# Variants of a minibinder against a Borrelia adenylyltransferase

The target is the probable nicotinate-nucleotide adenylyltransferase of Borrelia turicatae.

Target sequence: MRIAILGGTYNPVHVGHMFLAKEIEHFLNVDKILFIPTHKPVHKCVENISVKDRIAMLKLAVQHENNMFIDECDIINGGITYTVDTIACIRNKYVHDDIYLVIGDDLFESFDSWKNPEKIIDSVNLVVVHRIYSERLVSRFKHTYIDNRIFSISSSEIRSRIEQGLPVDYLLPFDVLQYIKSNNLYVKGK

Starting binder: LSAQERRLLQLRADLRAALAEYSRAMRRWFRIVAEDGPDSRRAREQLAYYDRIIARADRIVRRG

Predicted structure:
């Protein structure tokens, strides 16, 4: 199979994430998309948001997609802090499959400083999407750009709007919005 | 439906339409690149069209 893996905090997942996943599916012609939520600490100013909540929202976002799944490798192992170790975990499940690691250009900019970047390149096809730069970055590492354009939907803006009581309905999948409301997520002092 | 509820439904519809248009424009760009190359006049004009669609989507996001 051809498998794309998309790491992130997903705090919360939003329509921008779902749109990008659809564009990746079409561009790479992949059979499967794996969302890989990170265990890494969330922002301290919103302390009521658990890993369990982020996973629940991701499940709701992908529930109607036949080829989108969540992989908890980074979470189950108590927070795998390095991408090379996450890839090793994924490769053990998909021994012979073509794996596409999709990263933003903000992360690609510092890819040379990652743990064992050569091992990553040997194990996966690196795919770069535009997040902060309009032009392609120069790199010594083999990669493919998806020359997408980026629009300004971010989880941090969504969290800020909810805290301020501003509308977010149109920025979230419907069931994710309902989950946030039902659990009072991202509200101040909750 | 309240006025606020109608506005939010319209913003959701407008954003969905803008993202659908962006998706179609991106696929057209890949066809143009395959036919004419990434540095062709047609490919550059299609990128300018992308920029306009993204600017519209960003305005919709900010309106809420």
């Amino acid at each position: 199979m051809r498998i794309a893996i998309l790491g992130g905090t997903y705090n919360p997942v939003h329509v921008g994430h779902m749109f990008l996943a659809k564009e990746i599916e079409h561009f790479l012609n992949v059979d499967k998309i794996l969302f890989i939520p990170t265990h890494k600490p969330v922002h301290k100013c919103v302390e009521n948001i658990s890993v369990k909540d982020r996973i629940a929202m991701l499940k709701l976002a992908v529930q109607h997609e036949n080829n989108m799944f969540i992989d908890e490798c980074d979470i189950i192992n108590g927070g795998i802090t390095y991408t090379v170790d996450t890839i090793a975990c994924i490769r053990n499940k998909y021994v012979h499959d073509d794996i596409y690691l999709v990263i933003g250009d903000d992360l690609f900019e510092s890819f040379d400083s990652w743990k064992n970047p050569e091992k990553i390149i040997d194990s996966v096809n690196l795919v770069v999407v535009h997040r902060i730069y309009s032009e392609r970055l120069v790199s010594r590492f083999k990669h493919t750009y998806i020359d997408n354009r980026i629009f300004s939907i971010s989880s941090s803006e969504i969290r800020s709007r909810i805290e301020q009581g501003l509308p977010v309905d149109y920025l979230l999948p419907f069931d994710v919005l309902q989950y946030i409301k039902s659990n009072n997520l991202y509200v101040k002092g909750k | 439906l309240s006025a606020q509820e109608r506005r939010l439904l319209q913003l959701r519809a407008d954003l969905r339409a803008a993202l659908a248009e962006y998706s179609r424009a991106m696929r057209r760009w890949f066809r143009i690149v395959a036919e004419d190359g990434p540095d062709s006049r047609r490919a550059r004009e299609q990128l300018a069209y992308y920029d306009r669609i993204i600017a519209r989507a960003d305005r919709i996001v900010r309106r809420g």

All structures and outcomes here come from computation, and none has been measured in an experiment.

## 1. L8W

In the binder's first helix, L8 rests against the target's P167. Does L8W leave predicted binding unchanged?

No, it goes down, and the starting design remains the running best. The mutant cannot be placed reliably on the target. Tryptophan may be too bulky for the space beside P167.

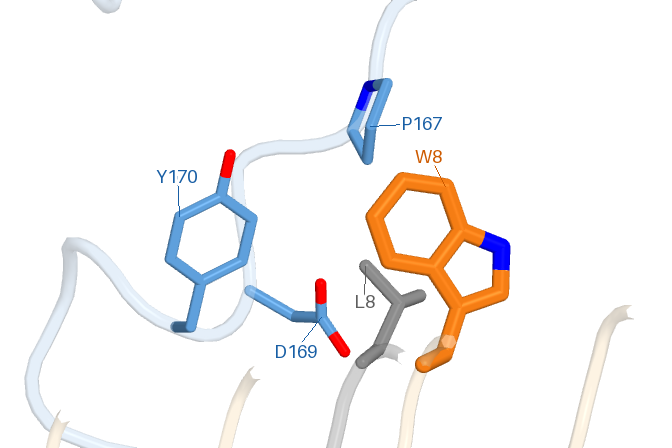
L8W near target P167, D169 and Y170, with the old side chain gray, the new one orange and target residues blue. In every panel, a dashed line is a polar contact in that particular model; the text goes by what most predictions agree on, which may be fewer bonds.

## 2. I54V

I54, in the binder's second helix, lies against target loop residues R149 and F151. Does the I54V mutant lose predicted affinity?

No, it gains a great deal, and I54V is carried forward. Valine touches the same two residues, so the contacts do not explain the gain. Perhaps the smaller side chain lets the helix sit more comfortably against the loop.

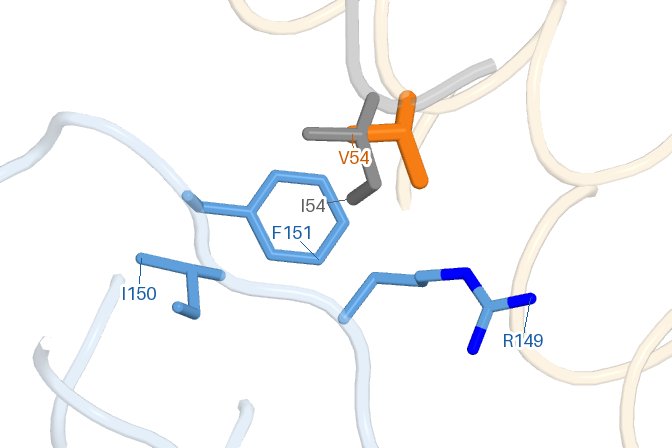
I54V beside target R149, I150 and F151.

## 3. R27M

The binder's R27, in the first helix, forms a salt bridge with target E23 and both packs against and hydrogen-bonds to H26. Is R27M a predicted upgrade?

No, a large downgrade, with no dependable bound structure. Methionine keeps much of the length but lacks the charge and hydrogen-bond donors that this polar patch probably favors.

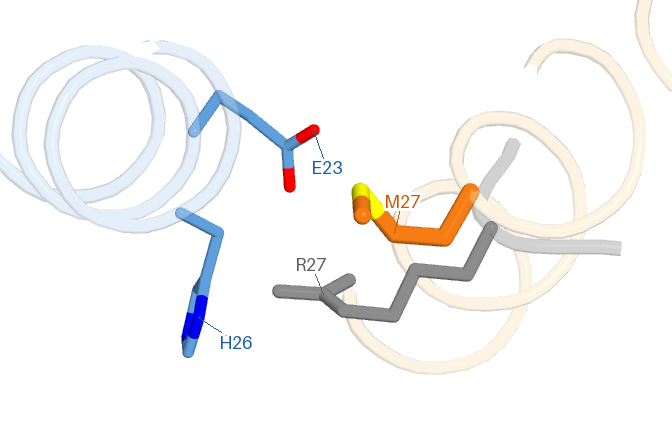
R27M beside target E23 and H26.

## 4. R12Y

From the first helix, binder R12 hydrogen-bonds to the backbone of target D169 and L172 and leans on Y170. Is R12Y expected to bind more strongly or more weakly than the running best?

Far more weakly, and its placement is uncertain. A rigid tyrosine with a single hydroxyl probably cannot bridge the backbone carbonyls as arginine does.

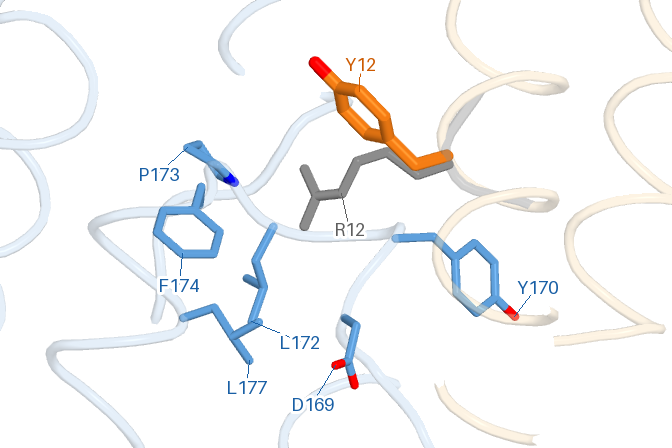
R12Y laid onto the earlier design's pose, near target D169, Y170, L172 and F174.

## 5. F30I

F30, late in the binder's first helix, meets the target's F27. Does F30I leave modelled binding unchanged?

No, it drops sharply, and no convincing complex emerges. Isoleucine is also hydrophobic, which suggests that the ring's reach or flat face is what matters.

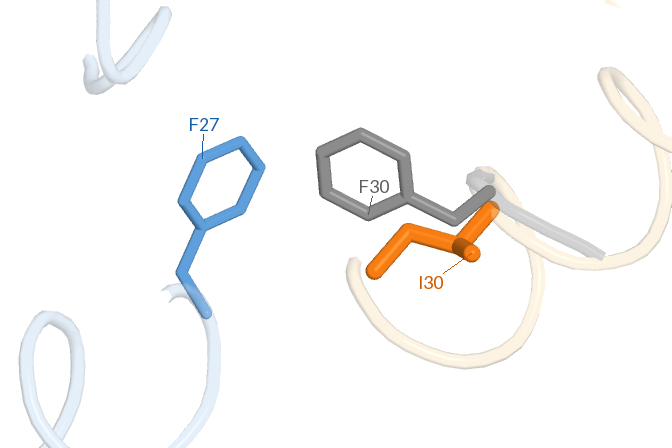
F30I overlaid on the earlier design's pose, beside target F27.

## 6. R63A

At the end of the second helix, binder R63 only grazes target Y170. Does the R63A mutant lose computed affinity?

No, it gains affinity, and R63A joins I54V in the running best. Alanine grazes Y170 too, so contacts offer no explanation. It may help by favoring the helix or easing repulsion among nearby arginines.

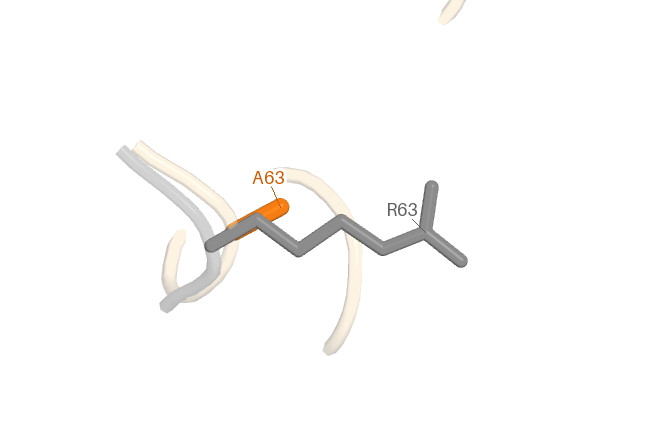
R63A, with no target residue close enough to be drawn.

## 7. V61L

Binder V61, in the second helix, nestles among target F151, I153 and L171, while its backbone hydrogen-bonds to R161 and Y170. Is V61L an upgrade in the prediction?

No, a severe downgrade, leaving the binding mode unresolved. Leucine likely overfills this hydrophobic recess, which could also pull the backbone bonds apart.

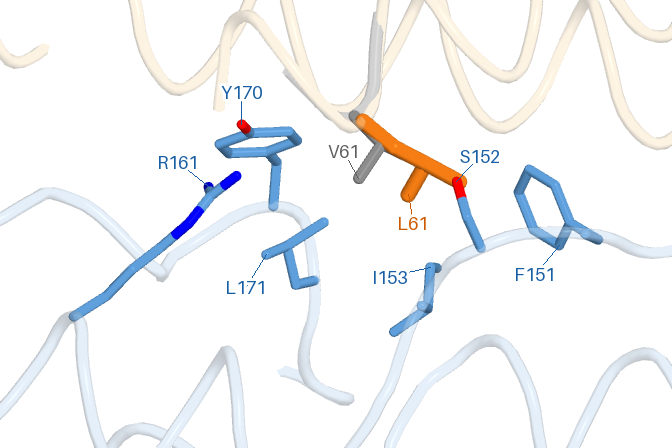
V61L laid onto the earlier design's pose, among target F151, I153, R161, Y170 and L171.

## 8. I60A

The neighboring binder residue, I60, brushes target Y170. Is I60A predicted to be a stronger or weaker binder than the running best?

Much weaker, with no reliable pose. So light a contact hardly accounts for the loss. The hydrophobic bulk of isoleucine may support the binder's own packing near Y170.

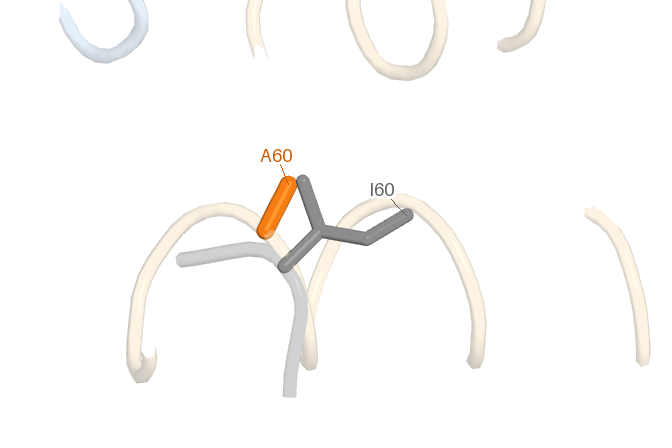
I60A, with no target residue near enough to appear.

## 9. Y50I

Y50, in the binder's second helix, packs against target R149 and hydrogen-bonds to its backbone. Does Y50I leave predicted binding unchanged?

No, it goes up, and Y50I is kept alongside I54V and R63A. Isoleucine scarcely reaches R149, but packing is gained elsewhere: binder Y22 with target R149, V54 with target F151, and I60 with target Y170. Meanwhile binder M26 leaves target F27 and N148, and R27 loses its salt bridge to target E23. The smaller residue may let the binder settle into a better overall fit.

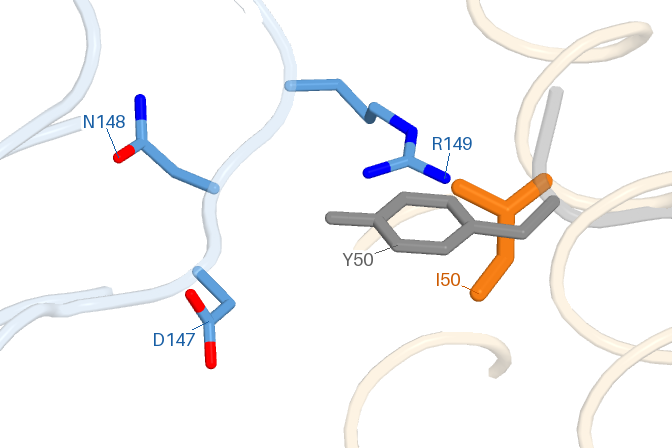
Y50I near target D147, N148 and R149.

## 10. Y22L

In the first helix, binder Y22 contacts target F19, R149 and F151 and hydrogen-bonds to the R149 backbone. Does the Y22L mutant lose modelled affinity?

Yes, a great deal, and its position on the target is unclear. Leucine has neither ring nor hydroxyl, so it probably sacrifices aromatic packing as well as the hydrogen bond.

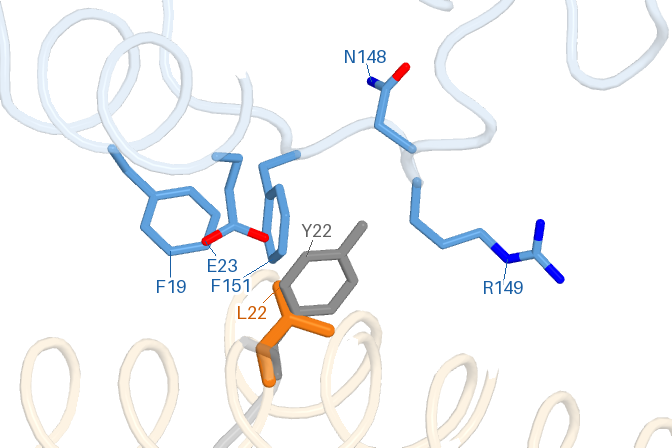
Y22L overlaid on the earlier design's pose, near target F19, R149 and F151.

## 11. R62D

Near the end of the second helix, binder R62 makes only glancing contact with target R161 and Y170. Is R62D a computed upgrade?

No, a major downgrade, without a trustworthy complex. The contacts do not explain this, and a negative charge near R161 might even look attractive. Aspartate is a poor helix former, however, and may unsettle the turn carrying binder V61.

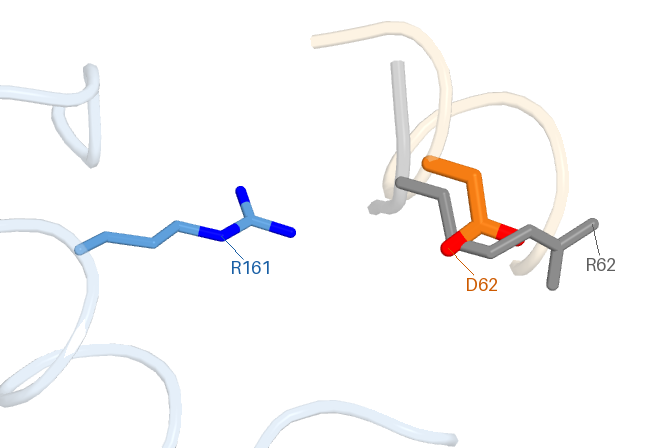
R62D laid onto the earlier design's pose, beside target R161.

## 12. R16Q

R16, in the binder's first helix, has no consistent contact with the target. Is R16Q expected to be a stronger or weaker binder than the running best?

Neither, it is about on par, and R16 stays. Glutamine just skims target V15, suggesting that neither side chain contributes much here.

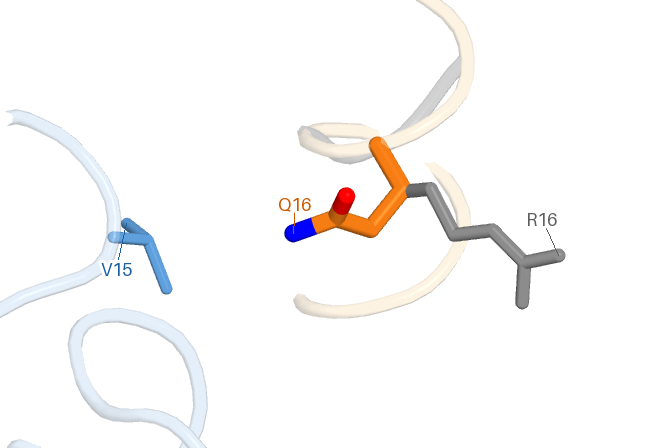
R16Q near target V15.

## 13. I60E

In the running best, binder I60 now packs against target Y170. Does I60E leave computed binding unchanged?

No, it falls steeply, and the mutant has no well-defined pose. Charged glutamate fares as small alanine does, which suggests that this position needs hydrophobic bulk.

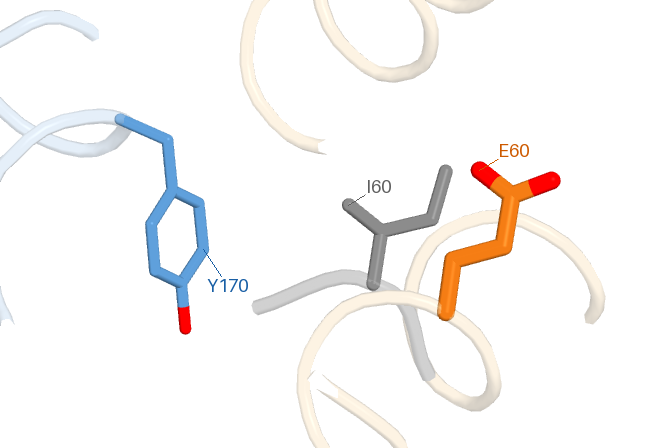
I60E overlaid on the earlier design's pose, beside target Y170.

## 14. D58E

Binder D58, in the second helix, hydrogen-bonds to the backbone and side chain of target S152. Does the D58E mutant lose predicted affinity?

No, affinity is roughly preserved, and the running best keeps D58. Glutamate retains those bonds and adds packing against target F151 and S152. The cost of ordering a longer side chain may offset the added contact.

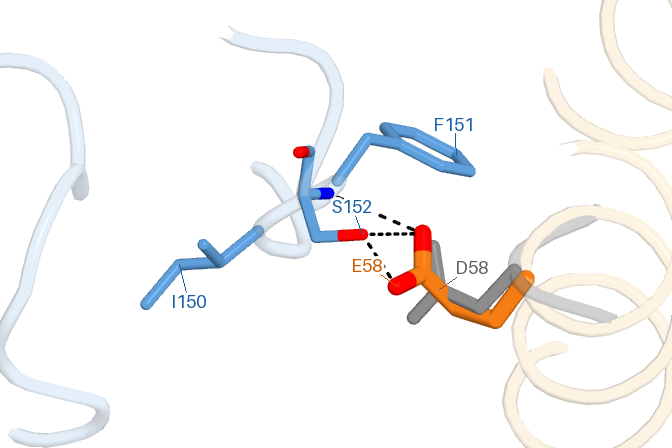
D58E beside target I150, F151 and S152.

## 15. S23N

S23, in the binder's first helix, hydrogen-bonds to target E23. Is S23N a predicted upgrade?

No, a downgrade. Asparagine gives up that bond and lies against target F19. Binder Y22 picks up a hydrogen bond to E23, while the distant I60 loses its packing with target Y170. The larger side chain may nudge the whole binder out of position.

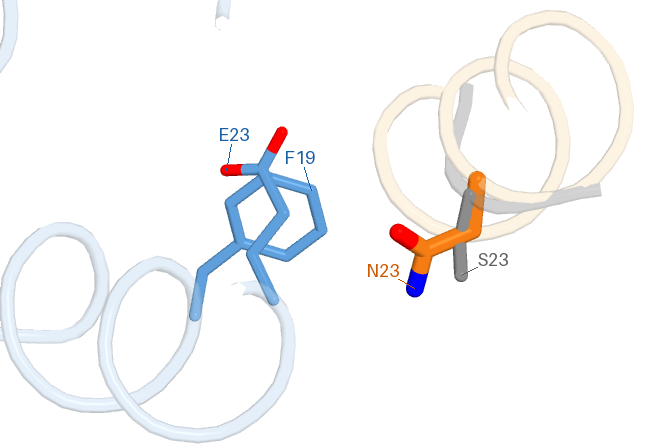
S23N near target F19 and E23.

## What this target wants from a binder

The overall best design carries Y50I, I54V and R63A and is predicted to bind far better than the start, in a confidently modelled complex.

Final binder: LSAQERRLLQLRADLRAALAEYSRAMRRWFRIVAEDGPDSRRAREQLAYIDRIVARADRIVRAG

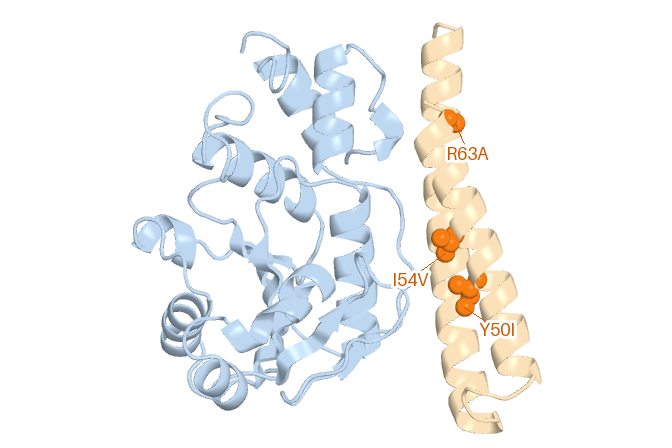
The final complex, with the target pale blue, the binder pale orange and side chains that differ from the start as orange spheres.

On the binder's first helix, the predictions favor leucine at 8 against target P167, and arginine at 12 to reach the backbone of target D169 and L172. They favor aromatic rings at 22 and 30 against the target's phenylalanines, a small hydrogen-bond donor at 23 for target E23, and arginine at 27 beside target H26.

On the second helix, they favor compact valines at 54 and 61, isoleucine over tyrosine at 50, hydrophobic bulk at 60 and alanine over arginine at 63. Binder D51 pairs with target R149 in the model, though it is never varied, and either acidic residue at 58 suits target S152.

The predictions argue against enlarging binder residues 8, 23 or 61, replacing the rings at 22 and 30 with aliphatic chains, giving up the arginines at 12 and 27, or placing aspartate at 62. They also urge care with lightly contacting residues, since changes at 60 and 62 are very costly while the change at 63 helps.